Interface mutations in a nanobody designed against a fatty acid desaturase

The starting design was a 121-residue nanobody that sat against a fatty acid desaturase using all three of its binding loops (CDR1, CDR2 and CDR3). All structures and binding outcomes described here were computed, not measured. Residues are numbered sequentially along each chain, not by an antibody scheme.

Target sequence: MDFIDVNAIRNWHAHVYFDAASRDAAWTFRQTIEARFGAIIELGRFHERPVGPHPAWSYQIAFGAAQFDEIVPWLVLNHGALDIFLHPNTGDDLRDHRDSAVWIGKSYALNLDALAR

Starting binder sequence: QVQLVESGGGLVQPGGSLRLSCAASGFTFGSSKMYWVRQPPGKGLEWVSGIDVDPDKTIYADSVEGRFTIIRDNDKKMVYLQMTSLKTEDTAVYYCAKGEMYSNQLYPDYEGQGTQVTVSS

A model of the two together, with the target as the first chain:
């Protein structure tokens, strides 16, 4: 089996998961992320419902490989009770979410059928 | 700050053609999937078409496939929607959008102000 080159990664997504009980904490965390990293990330909509493959409420943080070493360690140290789903984007959405998943905190079963071609 | 500005809408007769444009700024355009959605009168948003980071990877709603073409120009940070064989049911406000799409449902993070397309005799 040939290994996939890391240059196949176009960018990264981190999805911060929350629910009704953690909504206020997730919002405050989002505001902190925007204040610290807003110039170097793309911050998605605050979804107060499950969307796509995500089994919880969530928002997305998008960033490039050049920002990985600044953002990901900060998330690892500071996520608290919020769980984060991190994946690369290589052009193969199913593989990226299923096989290349990284969990910060608790992991979840994704609704992979939402990634239909 | 993300900005998407649509233009090129107008009044056209059935069977006619229009090309919509979307000027993008404030984000890494070349790393973003881009979409067109529309809002027909009195209805919710409908997904129309999407284009991947790879400009050869395009997808279309069944209702527009074969008639509409989505195009991106990464150098100019532009997305286009070339519409042909227009029908009265294509009448809508068309929005350029940036976001995620799952099972042909778009969850936009950002969209523009929209441009009106009216197909009427």
């Amino acid at each position: 089996m040939d290994f996939i080159d890391v240059n196949a990664i176009r960018n990264w997504h981190a999805h911060v998961y929350f629910d009704a009980a953690s909504r206020d904490a997730a919002w405050t965390f989002r505001q902190t992320i925007e204040a610290r990293f807003g110039a170097i990330i793309e911050l998605g909509r605050f979804h107060e419902r499950p969307v796509g493959p995500h089994p919880a409420w969530s928002y997305q943080i998008a960033f490039g490989a050049a920002q990985f070493d600044e953002i990901v360690p900060w998330l690892v140290l500071n996520h608290g009770a919020l769980d984060i789903f991190l994946h690369p984007n290589t052009g193969d959405d199913l593989r990226d979410h299923r096989d290349s998943a990284v969990w910060i905190g608790k992991s979840y079963a994704l609704n992979l059928d939402a990634l239909a071609r | 700050q993300v900005q998407l500005v649509e233009s090129g809408g107008g009044l056209v007769q059935p069977g006619g053609s229009l090309r919509l444009s979307c000027a993008a700024s404030g984000f890494t355009f070349g790393s973003s999937k881009m979409y067109w959605v529309r809002q027909p009168p009195g209805k919710g948003l409908e997904w129309v078409s999407g284009i991947d980071v790879d400009p050869d990877k395009t997808i279309y709603a069944d209702s527009v496939e074969g008639r509409f073409t989505i195009i991106r120009d990464n150098d100019k940070k532009m997305v286009y929607l070339q519409m042909t064989s227009l029908k009265t049911e294509d009448t809508a406000v068309y929005y350029c959008a940036k976001g995620e799409m799952y099972s042909n449902q778009l969850y936009p993070d950002y969209e523009g102000q929209g441009t009106q397309v009216t197909v009427s005799s």

In CDR1, F27 and T28 met target E42, while in CDR2, D52 and V53 met target R10. CDR3 ran along target residues L43 to R45 and V51 to P53 and reached the helical A114 and L115. Salt bridges also joined binder K33, K98 and E111 to target D93, E42 and R45, respectively. Each trial mutated the best design so far, called the template, and was compared with it.

In trial 1, the E100S+D109K variant was predicted to bind far less avidly than the template. In CDR3, E100 had rested on target Q60, and D109 had touched target G44 and hydrogen-bonded to the R45 backbone. The variant could not be placed reliably, and the effects of removing the two acidic side chains could not be separated.

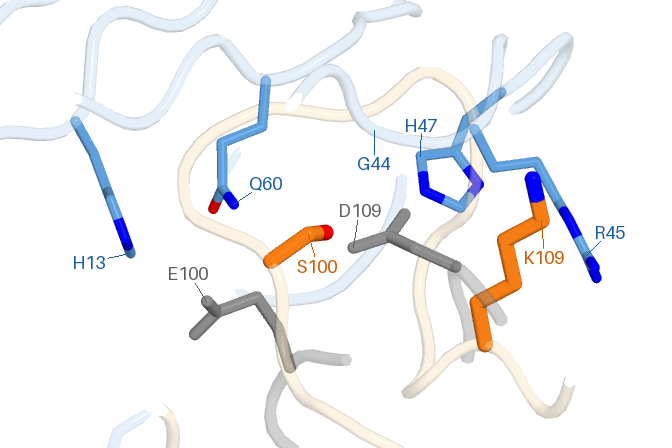
E100S+D109K laid onto the template pose near target R45, H47 and Q60, with old side chains gray, new ones orange and target residues blue. Throughout, dashed lines are the polar contacts of just the one model drawn; a bond that most other predictions lack is treated as absent in the text.

Trial 2, T28R+D109L, gave a binder expected to hold the target much less tightly. The backbone of binder T28 had bonded to target E42, and leucine at 109 could not offer the aspartate's side-chain hydrogen bond. No dependable pose emerged to show which change mattered.

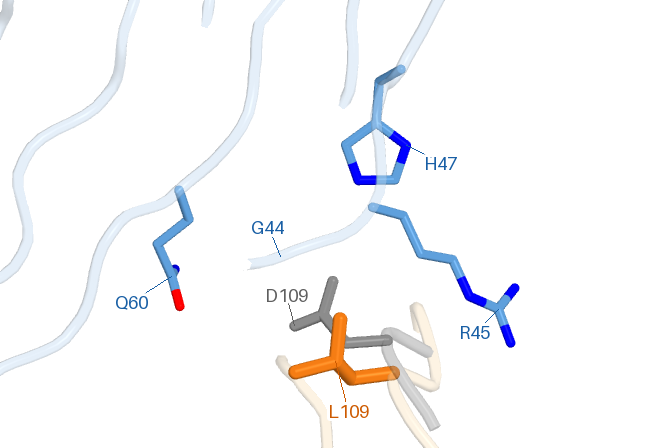
D109L with target G44, R45, H47 and Q60.

In trial 3, K57D+S103G left the modelled binder about as sticky as before. The CDR2 mutation removed a positive charge near target R10, but D57 found no stable partner. Binder G103 kept the backbone-to-backbone bond with target A114 while giving up serine's side-chain bond. Elsewhere, binder K33 lost its salt bridge and CDR3 gained contacts with target G52 and R45. Neither mutation was retained.

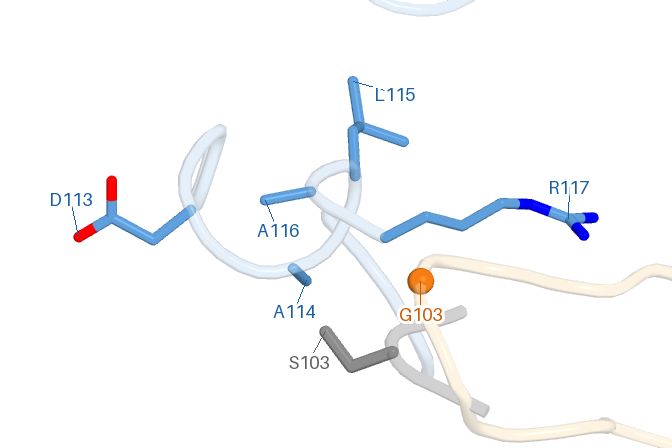
S103G beside target residues D113 to R117.

The P108Q variant of trial 4 was predicted to bind less avidly than the template. Binder P108 had bonded to target R45 through its backbone, and with glutamine the binding position became uncertain. Proline's rigid ring may have helped shape this part of CDR3.

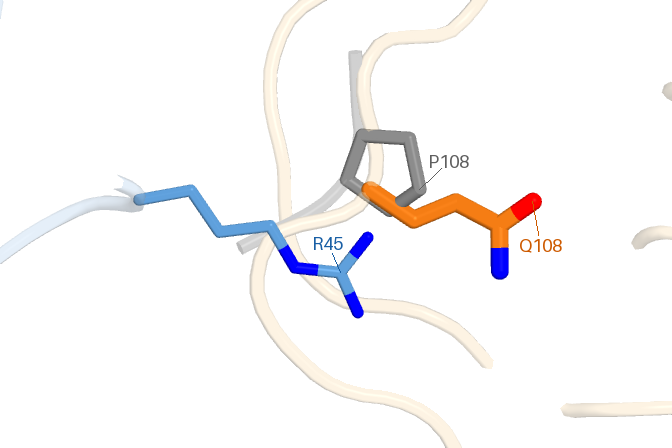
P108Q with target R45.

Trial 5, S31L+S103G, was predicted to bind far more tightly and became the template. In CDR1, S31 had only grazed target R10 and N11, whereas L31 packed against target I41 and E42 in a loop and A62 and F63 in a strand. Binder G103 kept the backbone bond to target A114. Binder T28 gained a hydrogen bond to the target I41 backbone, Y102 gained one to target H54, and D54 formed a salt bridge with target R10, although binder K33 and E111 lost theirs. Burial of leucine on a largely nonpolar patch was a plausible explanation, but this trial did not isolate it.

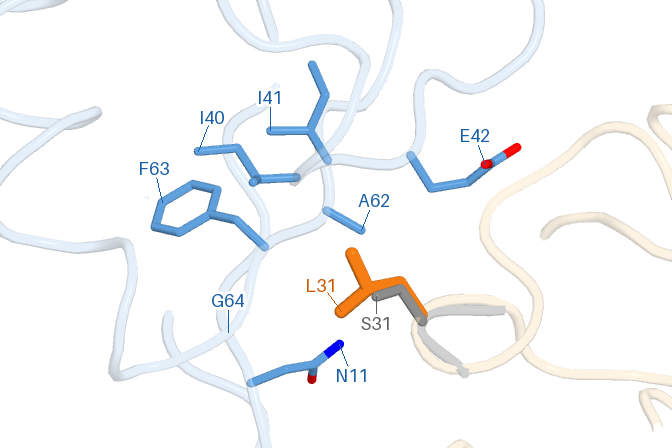
S31L near target I41, E42, A62 and F63, with the old binder laid onto the new pose.

In trial 6, G103M+Y107F made the binder much less sticky in the prediction than the new template. Binder M103 touched target A114 without the backbone bond. Further along CDR3, Y107 had lain against target R49, V51 and G52 and bonded to the G52 backbone, whereas phenylalanine, lacking the hydroxyl, only packed against H47 and V51. Binder Y102 also lost its bond to target H54. Either mutation could have been responsible.

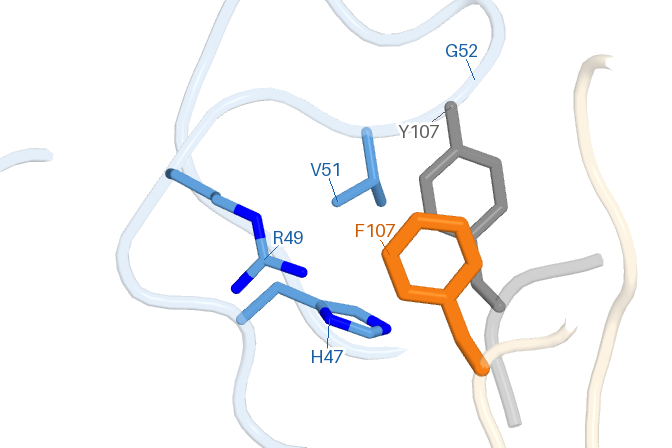
Y107F with target H47, R49, V51 and G52.

The L31R+D109Q variant of trial 7 was expected to bind far less avidly. Binder R31 left the leucine's patch and merely brushed target R10, and neighbouring F27 and T28 lost contacts with target E42. Binder Q109 kept only a bond to the target R45 backbone. A charged side chain probably suited the nonpolar patch poorly, though D109Q may have contributed.

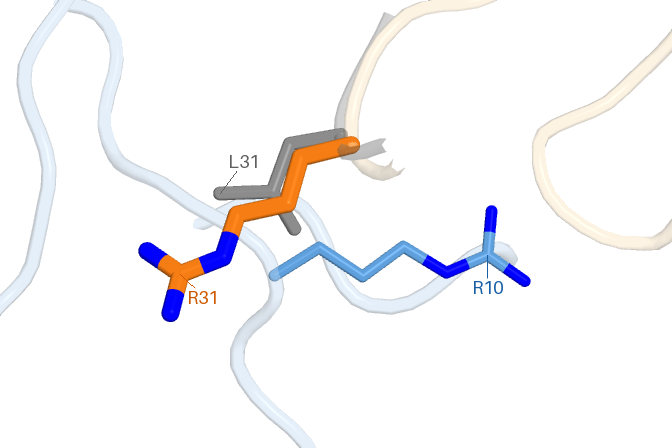
L31R near target R10, with the old binder laid onto the new pose.

Trial 8, Y107L, gave much weaker computed binding than the template. Leucine still touched target V51 but lost R49, G52 and the hydrogen bond, and binder Y102 came away from target L115. Hydrophobicity alone seemed insufficient here, since leucine has neither tyrosine's reach nor its polar tip.

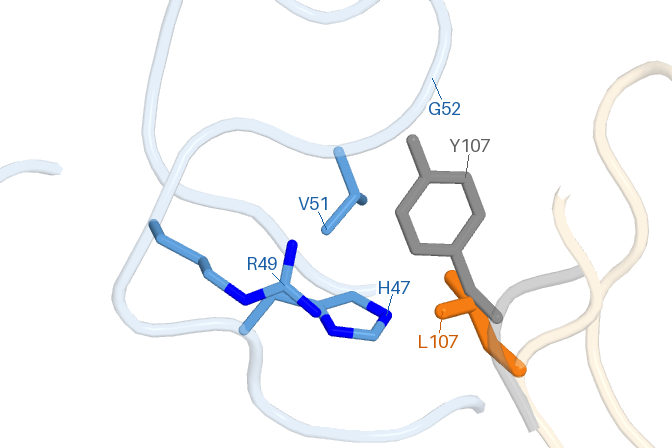
Y107L with target H47, R49, V51 and G52.

In trial 9, V53T+Y107N rendered the modelled binder far less sticky. In CDR2, threonine turned a marginal contact into a hydrogen bond with target N11. Binder N107, however, scarcely reached target R45 and R49 and made none of the tyrosine's contacts with V51 and G52. That loss agreed with trial 8, while the effect of V53T alone remained unknown.

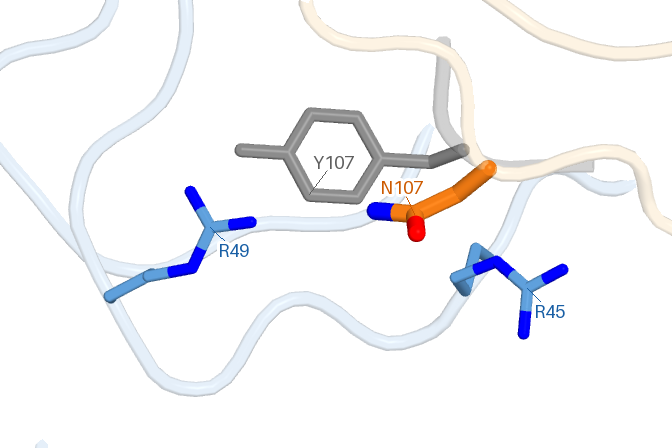
Y107N near target R45 and R49, with the old binder laid onto the new pose.

The L31H variant of trial 10 was expected to bind much less avidly. Histidine settled on target N11 instead of the patch around I41 and F63. Binder T28 lost its bond to target I41, and binder D54 its salt bridge with target R10. This single mutation showed that L31 mattered, probably because the patch favored an aliphatic side chain over a polar one.

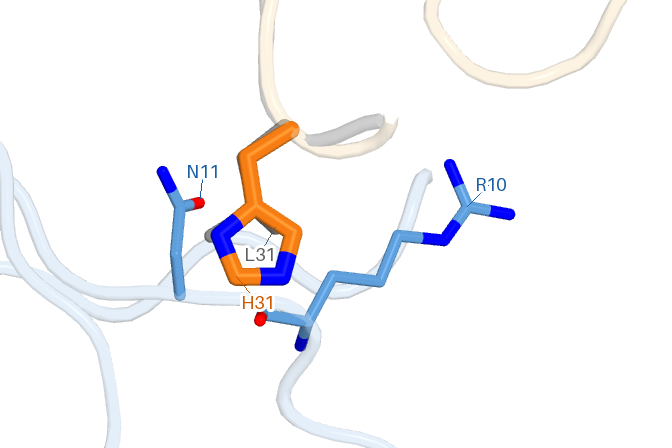
L31H near target R10 and N11, with the old binder laid onto the new pose.

Trial 11, Y102T+G103D, was predicted to bind far less tightly. Binder Y102 had spanned target G52, P53 and L115 and bonded to H54, next to the backbone bond from binder G103 to target A114. Threonine was probably too short for that role, but the paired mutations and the lack of a reliable pose left the cause open.

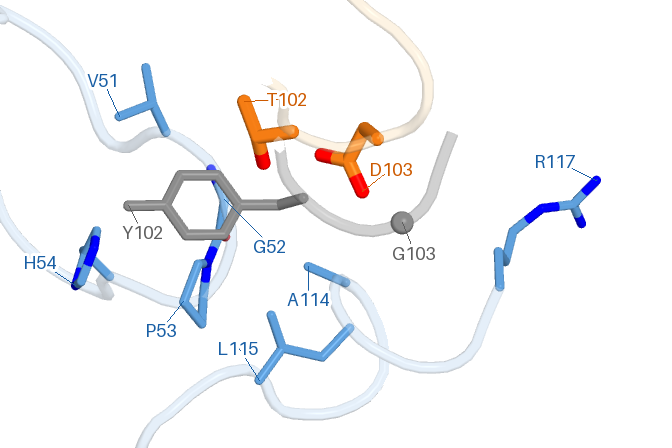
Y102T+G103D with target G52, P53, H54, A114 and L115.

In trial 12, G103M alone made the binder much less sticky in the calculation. As in trial 6, packing against target A114 replaced the backbone hydrogen bond, and binder D109 also stopped packing against target R45. A long side chain may have kept the CDR3 backbone from approaching the target helix.

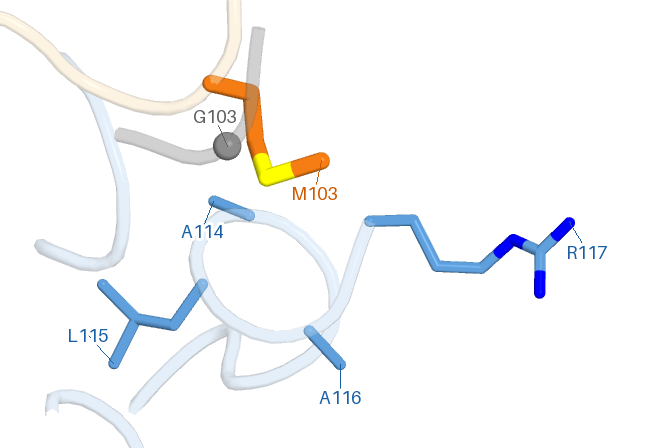
G103M beside target residues A114 to R117.

The G103E variant of trial 13 was expected to bind far less avidly. Glutamate made only glancing contact with target G52 and A114, and the backbone bond was again absent. Adjacent binder Y102 lost its bond to target H54 and its packing on L115. Similar outcomes with a nonpolar and a charged residue suggested a limit set by size or backbone shape.

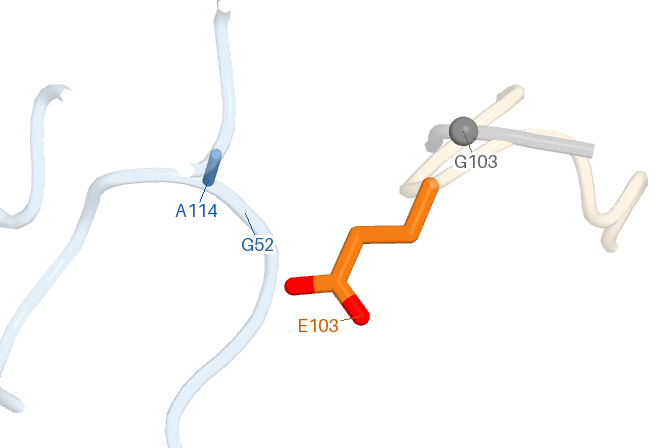
G103E near target G52 and A114, with the old binder laid onto the new pose.

Trial 14, T28F+G103S, gave much looser predicted binding. Binder F28 kept the backbone bond to target E42 and lay along I40 to E42, but lost threonine's bond to I41, while binder S103 hardly met target A114. The pose shifted, taking binder L31 off target I41, E42 and A62. The bulky ring may have displaced CDR1, although a role for the serine could not be excluded.

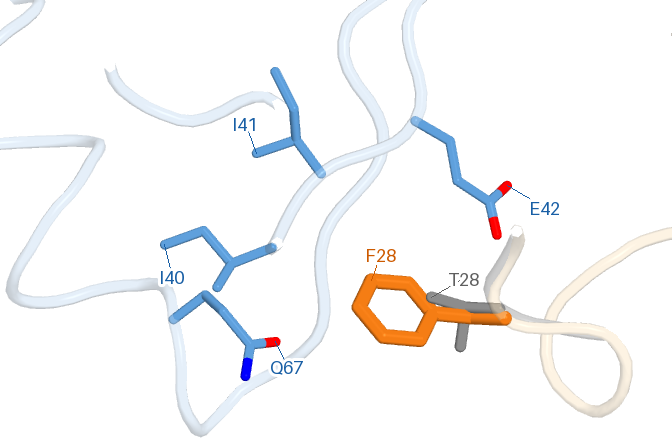
T28F near target I40, I41 and E42, with the old binder laid onto the new pose.

In trial 15, P108W rendered the modelled binder less sticky. The backbone bond to target R45 persisted, so the contacts did not explain the decline. Together with P108Q, it suggested a conformational role for the proline.

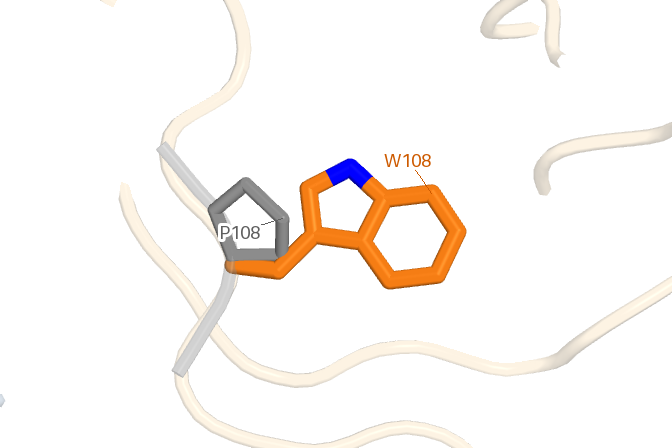
P108W, with no target residue close enough to be drawn.

The E100W variant of trial 16 was predicted to bind far less avidly. In the template, binder E100 hydrogen-bonded to target H47 and rested on Q60. No trustworthy pose was obtained with tryptophan, whose large ring may have been a poor fit for this polar site.

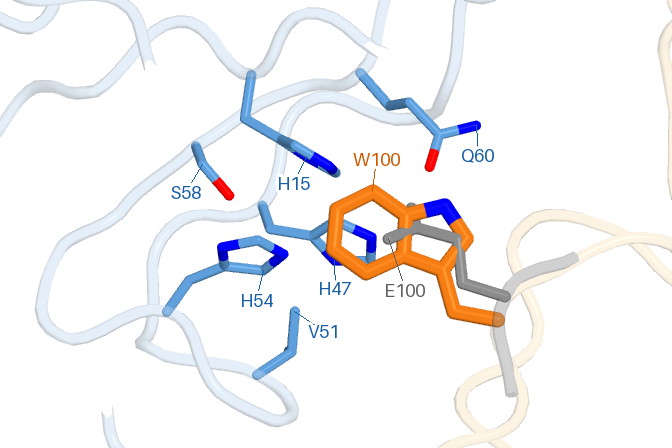
E100W with target H15, H47, H54 and Q60.

Trial 17, D54Y+D109Y, was expected to bind less tightly than the template. In CDR2, Y54 gave up the salt bridge with target R10 but packed against R10 and N89 to G91, bonding to the N89 and T90 backbones. Binder Y109 still touched target R45 but lost the aspartate's hydrogen bonds. The broader contact apparently did not offset the polar interactions lost at one or both sites.

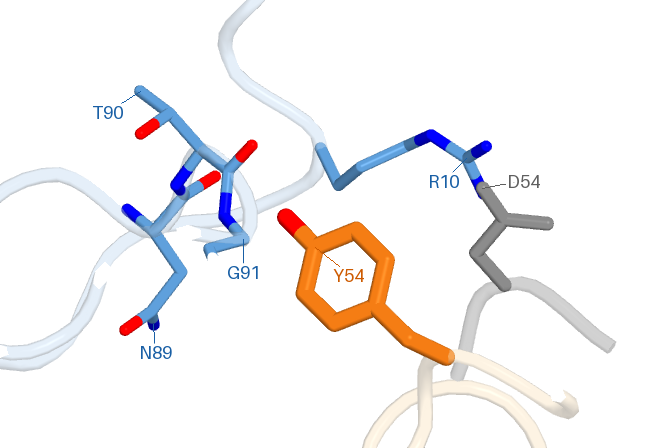
D54Y with target R10, N89, T90 and G91.

In trial 18, F27N made the binder less sticky in the prediction. The phenyl ring had leaned on target E42, whereas asparagine held no lasting contact. Binder T28 gained packing on target I40 and I41 but lost its backbone bond to E42, and binder G103 lost its bond to target A114. The ring may therefore have helped position CDR1.

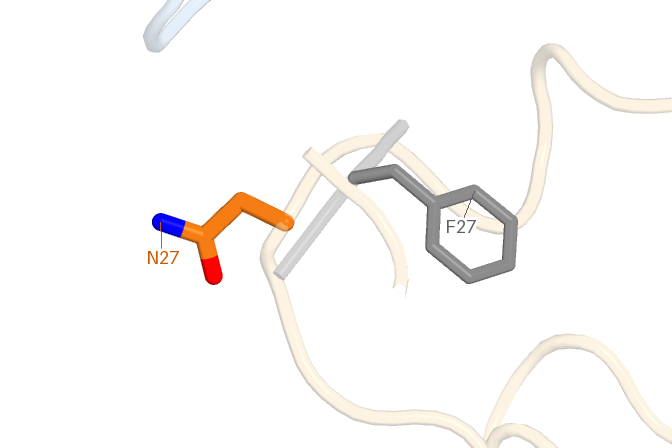
F27N with the old binder laid onto the new pose and no target residue close enough to be drawn.

The T28N variant of trial 19 was predicted to bind more avidly and became the template. Asparagine preserved the hydrogen bonds to target I41 and E42 and added one to the G38 backbone. Its amide, reaching further than threonine's hydroxyl, seemed well suited to the exposed backbone of this loop. Binder N104 also gained a bond to target R117, while binder L31 lost contact with target A62.

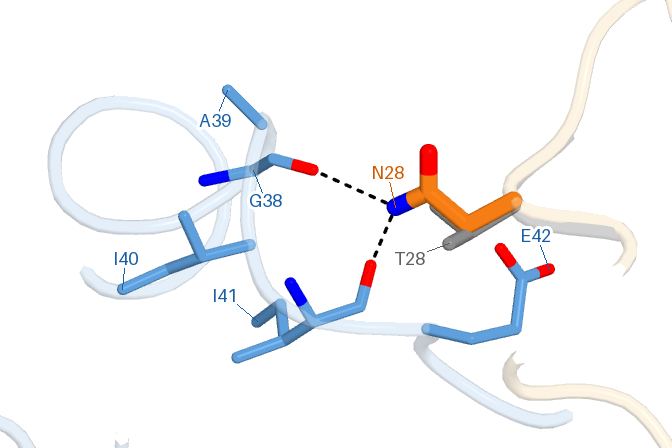
T28N beside target residues G38 to E42.

The best design overall carried T28N+S31L+S103G. It was predicted to bind far more tightly than the starting design, and its interface was modelled with confidence.

Final binder sequence: QVQLVESGGGLVQPGGSLRLSCAASGFNFGLSKMYWVRQPPGKGLEWVSGIDVDPDKTIYADSVEGRFTIIRDNDKKMVYLQMTSLKTEDTAVYYCAKGEMYGNQLYPDYEGQGTQVTVSS

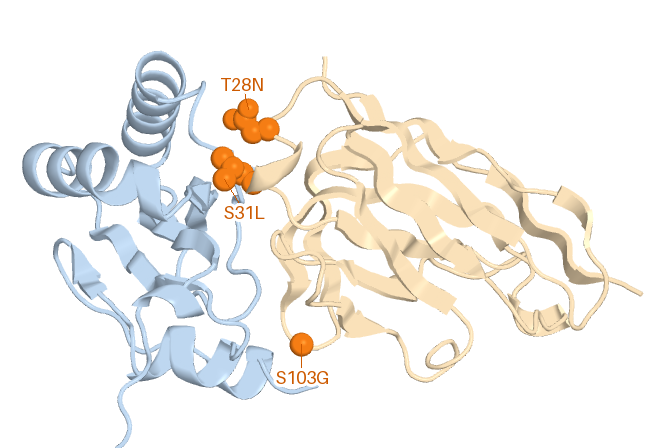
The whole final complex, with the target pale blue, the binder pale orange and the side chains that differ from the start as orange spheres.

Taken together, the predictions favored a binder anchored through both CDR1 and CDR3. In CDR1, they favored leucine at 31 against target I41, E42 and F63, asparagine at 28 to bond with the target loop backbone, and phenylalanine at 27. In CDR3, they favored tyrosine at 107 for packing and hydrogen bonding around target V51 and G52, glycine at 103 for a close approach to target A114, glutamate at 100 beside target H47, and proline at 108. Binder Y102, D109 and D54, facing target H54, R45 and R10, also appeared worth keeping, although each was changed only alongside another mutation. The predictions argued against polar or charged residues at binder position 31, long side chains at 103, smaller replacements at 27 or 107, and bulky aromatics that displaced existing hydrogen bonds.